Researcher: The target is a bacterial polyketide cyclase: MKNKNKLDGYEHLVKPHWSADELNNLKIVTGFLQTLRSLEFDSLLTEYGSHPYIQHNIGMENGVQGVVKEGRKALKQFPEFSIEAKHVYVDGEFVIIHSHMTAKAAHHGIDSRGLNVIDIWKVSDGKIVEHWDSIQPLDFGGRLFSLFTGGTVKNGNGRF

The starting minibinder is: SEEDEAIIEASAALSKILKKLVKLRKAGASKKKVKKVAKKLLKKLAKKYVKYEEDWTPLDMARLVFYKIEREYEAAMGGEPLENPFD

Co-folded model of the target and the binder:
Amino acid sequence: MKNKNKLDGYEHLVKPHWSADELNNLKIVTGFLQTLRSLEFDSLLTEYGSHPYIQHNIGMENGVQGVVKEGRKALKQFPEFSIEAKHVYVDGEFVIIHSHMTAKAAHHGIDSRGLNVIDIWKVSDGKIVEHWDSIQPLDFGGRLFSLFTGGTVKNGNGRF
Amino acid sequence: SEEDEAIIEASAALSKILKKLVKLRKAGASKKKVKKVAKKLLKKLAKKYVKYEEDWTPLDMARLVFYKIEREYEAAMGGEPLENPFD
């Protein structure tokens, strides 16, 4: 964890009942997401990519390398892409973030636009080792974006 | 609904565009030629359907549909990427 405040932007979502280990697990995930959004892909690979990362999103390859590959593409095409965390849950090794994702700044915060996303990470021994997601499209663009998901499989890990 | 019908139409049109690009490349067209054809076809599709997405330009819609179709093209072409005409 290189950044001084890994919880920046998440403080209002932190729950007082989490253990120190659970809070640390959240910090690992939020640090990962901050590094990705800052386009610090070399840092992502160095800090999070030295161990297995099992991916269950069928559109991404395994490993942090898969996240970097898709992150480069997405943020190049949609430089205003926004992820707004709405809820965070931590239960032992599992970090769950419920987010609203939008491709245009004009859509940020508009309930009926973009994607409704749940991401689940497993953190083991201070390392992100596994990821799942579930994505509900909310508008025309999101629905069209989702339409081709069943035809492309980039990993063999199953969806659950 | 009218939007539901538009999604179905847009999806079918994207599928036809994908098949055309794959066929064109496999028939020997250069990567540059495929890129040019992709630009023309995706811009046309985007102009037709952008009205269903508030605050998007036709270019925004073209970028969305390119982002999706490149994934399917890469899979169909054994890993060969589709060059992005909207950079």
């Amino acid at each position: 964890m290189k950044n001084k405040n890994k919880l920046d932007g998440y403080e209002h979502l932190v729950k007082p009942h989490w253990s120190a280990d659970e809070l640390n697990n959240l910090k690992i995930v939020t640090g990962f997401l901050q590094t990705l959004r800052s386009l610090e892909f070399d840092s992502l690979l160095t800090e999070y990519g030295s161990h297995p990362y099992i991916q269950h999103n069928i559109g991404m390859e395994n490993g942090v390398q898969g996240v970097v590959k898709e992150g480069r593409k997405a943020l190049k095409q949609f430089p205003e892409f926004s992820i707004e965390a709405k809820h965070v849950y931590v239960d032992g090794e599992f970090v769950i973030i419920h987010s609203h994702m939008t491709a245009k700044a004009a859509h940020h915060g508009i309930d009926s636009r973009g994607l409704n996303v749940i991401d689940i990470w497993k953190v083991s021994d201070g390392k992100i080792v596994e990821h799942w997601d579930s994505i509900q499209p909310l508008d025309f663009g999101g629905r069209l974006f989702s339409l081709f998901t069943g035809g492309t499989v980039k990993n063999g890990n199953g969806r659950f | 609904s009218e939007e539901d019908e538009a999604i179905i139409e847009a999806s079918a049109a994207l599928s036809k565009i994908l098949k055309k690009l794959v066929k064109l490349r496999k028939a020997g067209a250069s990567k540059k030629k495929v890129k040019k054809v992709a630009k023309k076809l995706l811009k046309k599709l985007a102009k037709k359907y952008v009205k269903y997405e508030e605050d998007w330009t036709p270019l925004d819609m073209a970028r969305l549909v390119f982002y999706k179709i490149e994934r399917e093209y890469e899979a169909a072409m054994g890993g060969e990427p589709l060059e992005n005409p909207f950079d």

How does it sit?

Modeller: Its first and third helices cover the target's hydrophobic Phe140, Leu144, Phe145 and Phe148. A binder loop meets target His107 and Arg113, while acidic side chains pair with target lysines. These structures and all the binding changes are computed predictions, not measurements.

Researcher: Binder Glu3 and Glu53 pair with target Arg143 and Arg113, and binder Leu64 touches target Phe78 and Phe145. Do Glu3Tyr, Glu53Asn and Leu64Asn together hold the target more firmly?

Modeller: No, less firmly in the prediction, with no reliable pose. Losing salt bridges or burying a polar group could each be responsible.

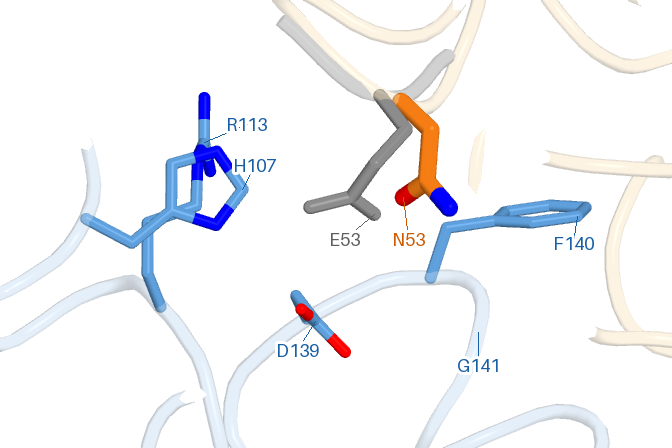
Glu53Asn near target Arg113 and Asp139, with the old side chain gray, the new orange and target residues blue. These views use one predicted model apiece and draw its polar contacts as dashes; a bond that most other predictions lack is treated as absent in the text.

Researcher: Binder Glu54 pairs with target Arg113, and binder Glu70 with target Lys73. Would Glu54Tyr with Glu70Asp hurt the grip?

Modeller: No, predicted binding holds steady. The aspartate keeps its salt bridge, and the tyrosine rests against target His107 and Arg113, perhaps offsetting the lost charge. Neither is kept.

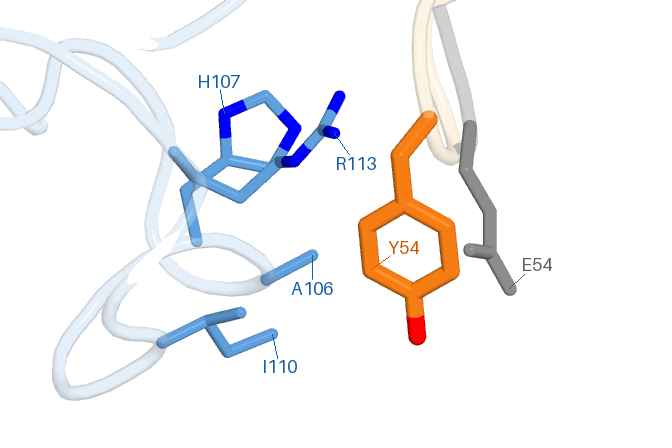
Glu54Tyr beside target His107 and Arg113.

Researcher: Binder Leu14 touches target Leu144 and Phe148. Does Leu14Glu make it stick better?

Modeller: No, modelled binding stays roughly where it was, so the parent stands. Glutamate loses target Leu144 but still reaches Phe148, suggesting a tolerant edge position.

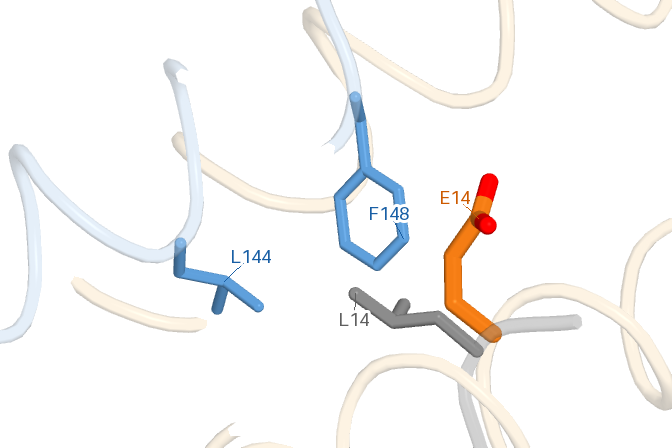
Leu14Glu beside target Leu144 and Phe148.

Researcher: Binder Ser11 touches target Leu147, and binder Glu53 lies near target Asp139 while pairing with Arg113. Will the mutant with Ser11Asn and Glu53Gln bind worse?

Modeller: No, it is predicted to bind better, and becomes the parent. The asparagine keeps the leucine contact. The glutamine gives up the salt bridge but hydrogen-bonds to target Asp139 and the backbone of Phe140 and Gly141. Relieving repulsion between acids plausibly helps, though neither mutation is tested alone.

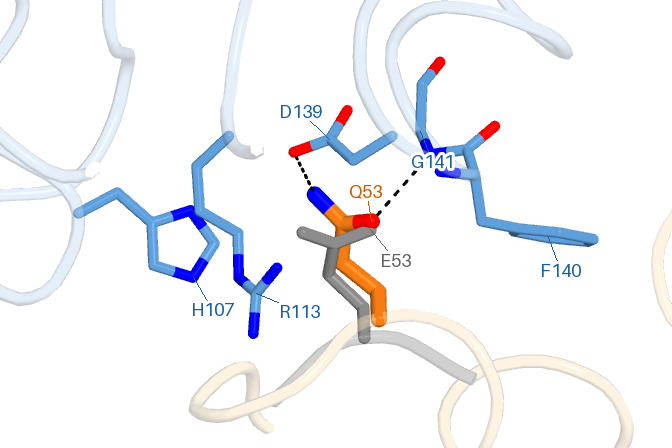
Glu53Gln among target Arg113, Asp139, Phe140 and Gly141.

Researcher: Binder Asp60 forms a salt bridge with target Lys104. How does Asp60Tyr affect the bound state?

Modeller: It is predicted to be greatly destabilised, with no dependable pose. A bulky neutral ring probably cannot replace that charge pair.

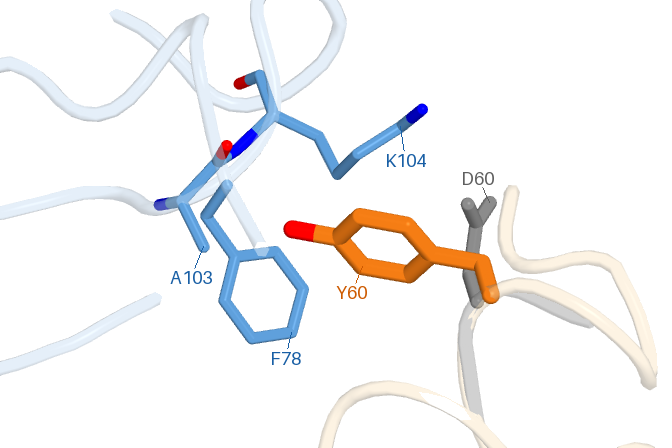
Asp60Tyr laid onto the parent's pose, near target Phe78 and Lys104.

Researcher: Binder Glu3 and Ile7 touch target Phe140 and Arg143, and binder Gln53 bonds to target Asp139. What is the impact of Glu3Trp, Ile7Val and Gln53Ile?

Modeller: Strongly negative, by prediction, and no clear pose emerges. Isoleucine cannot make glutamine's side-chain hydrogen bonds, but the other mutations may share the blame.

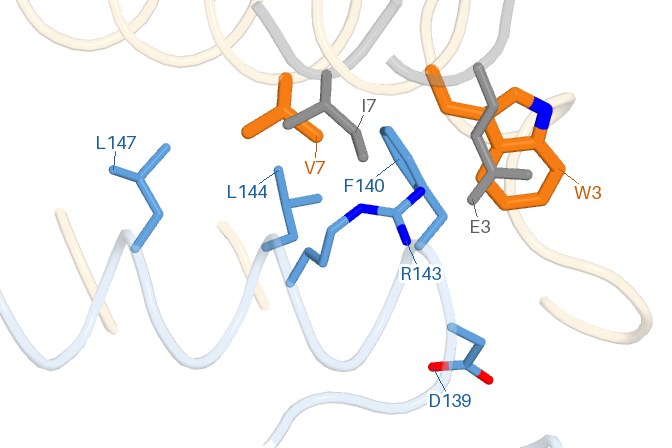
Ile7Val and Glu3Trp near target Phe140, Arg143 and Leu144.

Researcher: Binder Asp55, in the loop, touches target Ala106. Does Asp55Gln hold the target more firmly than the parent does?

Modeller: No, far less firmly in the prediction, leaving the placement uncertain. That modest contact doesn't explain so large a loss.

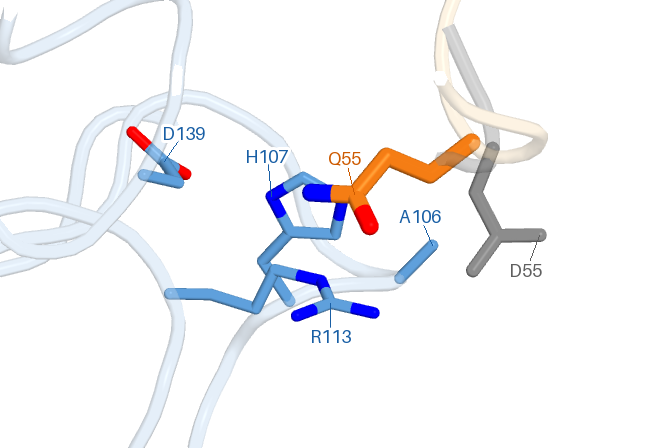
Asp55Gln laid onto the parent's pose, near target Ala106 and His107.

Researcher: Binder Asn11 rests on target Leu147. Would Asn11Ala weaken the grip?

Modeller: No, binding is expected to hold steady, and the parent stays. Alanine makes the same contact, so the amide seems dispensable, which points to binder Gln53 for the earlier gain.

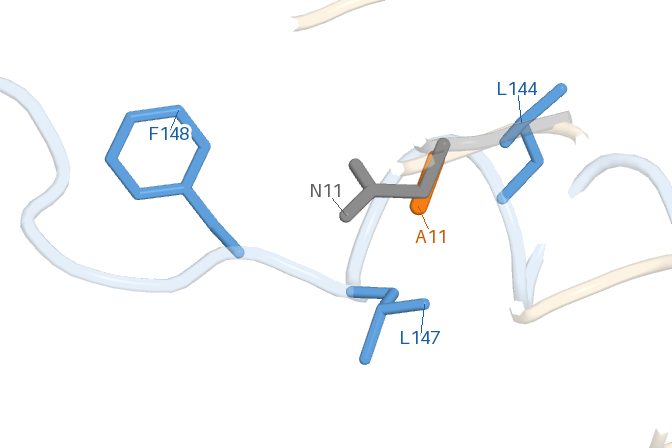
Asn11Ala beside target Leu144, Leu147 and Phe148.

Researcher: Binder Trp56 lies against target Phe78, Lys104 and His107, while binder Phe66 grazes target Gln77. Will Trp56Phe with Phe66Tyr bind worse?

Modeller: Yes, predicted binding is worse. Neither new ring keeps a consistent contact, and the binder shifts, losing loop hydrogen bonds. The larger tryptophan may anchor that loop.

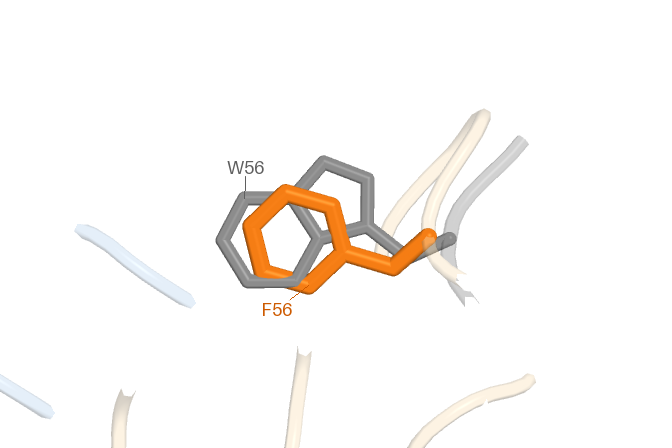
Trp56Phe, with the parent laid onto the mutant's pose.

Researcher: Binder Glu70 and Asp87 pair with target Lys73 and Lys76. What do Glu70Gln and Asp87Lys do to the bound state?

Modeller: They destabilise the modelled complex. The glutamine still touches target Lys73, but both salt bridges vanish, suggesting this lysine-rich helix prefers acidic partners.

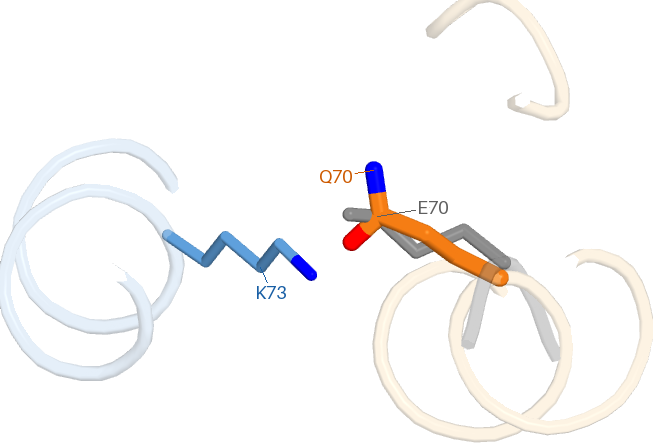
Glu70Gln beside target Lys73.

Researcher: Binder Val65 only brushes target Leu144. How would you describe the impact of Val65Arg combined with Trp56Phe and Phe66Tyr?

Modeller: Very negative, most likely, as the prediction finds no trustworthy pose. Adding a charge beside the hydrophobic patch may compound the cost of the ring changes.

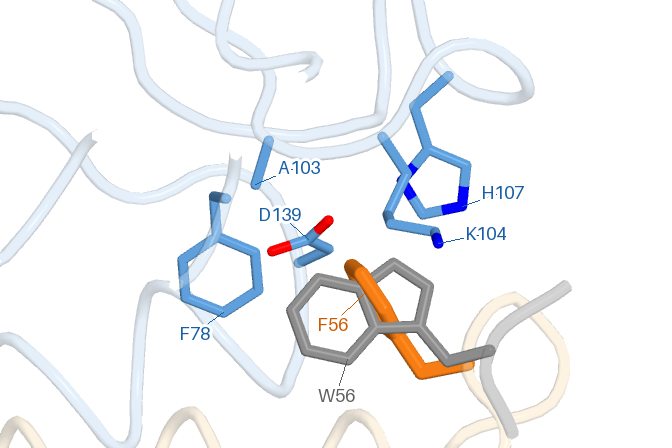
Trp56Phe laid onto the parent's pose, near target Phe78, Lys104 and His107.

Researcher: Binder Lys68, in the third helix, lies against target Phe145, Phe148 and Thr149. Does Lys68Met leave the target more firmly bound?

Modeller: Yes, far more firmly by prediction, and this mutant becomes the parent. Methionine nestles among target Leu144, Phe145 and Phe148, and binder Asn11 and Leu18 now reach that last ring too. It probably offers lysine's flexible reach without the cost of burying a charge.

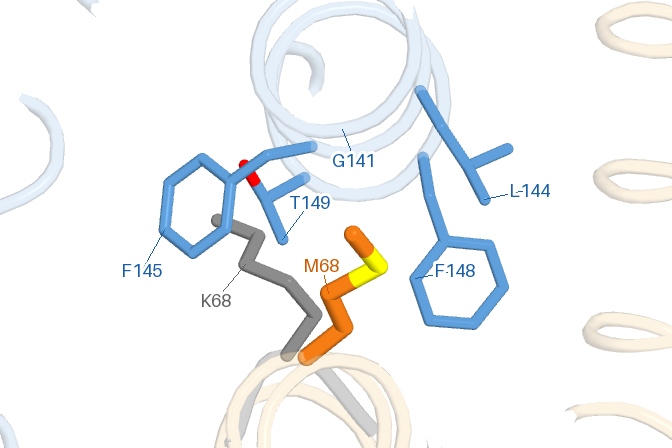
Lys68Met among target Leu144, Phe145 and Phe148.

Researcher: Binder Ala10 touches target Leu144, binder Asp60 pairs with target Lys104, and binder Tyr67 contacts target Glu70, Lys73, Ala74 and Phe145. Would Ala10Lys, Asp60Tyr and Tyr67Val hurt the grip?

Modeller: Yes, predicted binding weakens sharply, without a convincing pose. Asp60Tyr is very damaging alone, so the other two cannot be judged.

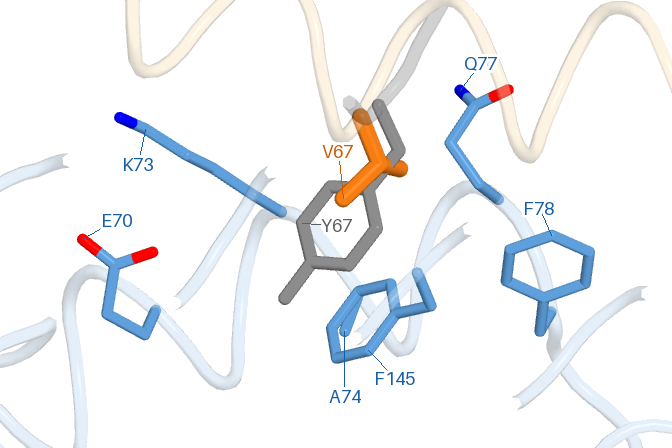
Tyr67Val near target Glu70, Lys73, Ala74 and Phe145.

Researcher: Binder Gln53 bonds to target Asp139 and Gly141, while binder Arg63 skims target Gln77 and Phe78. Does Gln53Leu with Arg63Ser stick better?

Modeller: No, computed binding is worse. The serine hydrogen-bonds to target Gln77, and the leucine touches target Phe140 and Gly141. Losing glutamine's hydrogen bonds may outweigh those contacts.

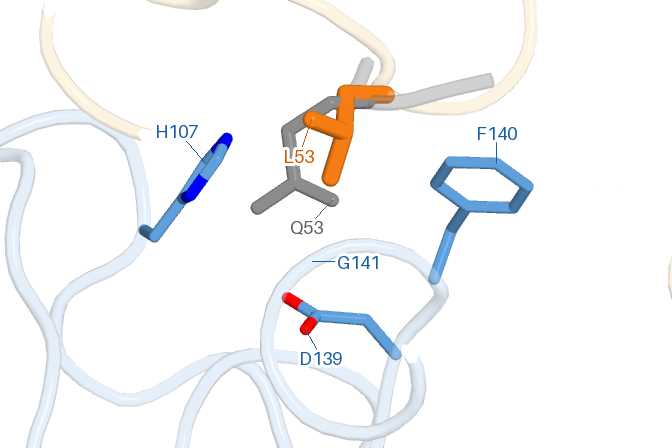
Gln53Leu near target Asp139, Phe140 and Gly141.

Researcher: Binder Asn11 touches target Leu147 and Phe148, while binder Val22 and Leu45 make no lasting target contact. Will the mutant with Asn11Ser, Val22Lys and Leu45Ala bind worse?

Modeller: No, it is predicted to bind better, and all three are kept. The serine touches target Leu147, and the other two stay off the interface. Binder Gln53 gains contact with target His107, and binder Phe66 with target Gln77, but the contacts don't clearly explain the improvement.

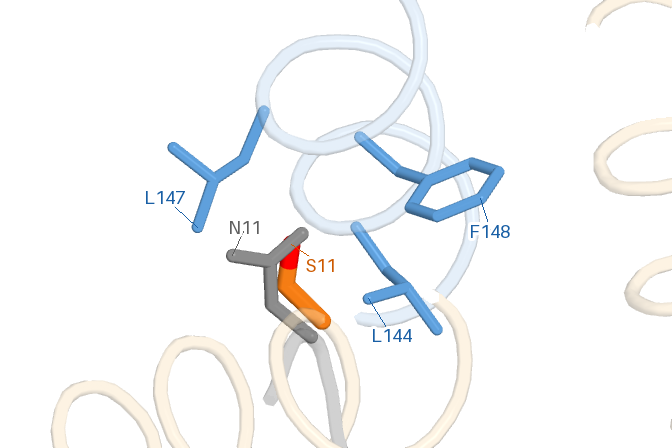
Asn11Ser beside target Leu144, Leu147 and Phe148.

Researcher: Which design comes out best overall?

Modeller: The one carrying Val22Lys, Leu45Ala, Glu53Gln and Lys68Met, with Ser11 restored. It is predicted to bind far better than the start: SEEDEAIIEASAALSKILKKLKKLRKAGASKKKVKKVAKKLLKKAAKKYVKYQEDWTPLDMARLVFYMIEREYEAAMGGEPLENPFD

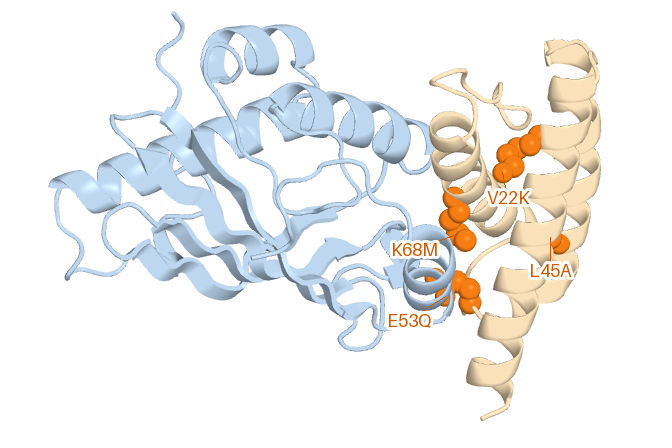
The final complex, with the target pale blue, the binder pale orange and side chains that differ from the start as orange spheres.

Researcher: What does this target want from a binder?

Modeller: Most clearly, the predictions favor hydrophobic methionine at binder position 68, against target Leu144, Phe145 and Phe148. They also favor a neutral hydrogen-bonding glutamine at binder position 53, and aspartates at 55 and 60. Combined mutations suggest keeping binder Trp56, and acids at 70 and 87 facing the target's lysines. Binder positions 11 and 14 appear more forgiving.

The predictions argue against burying charge in the middle of the hydrophobic patch, placing an acid or a greasy side chain beside target Asp139, and breaking the salt bridge to target Lys104.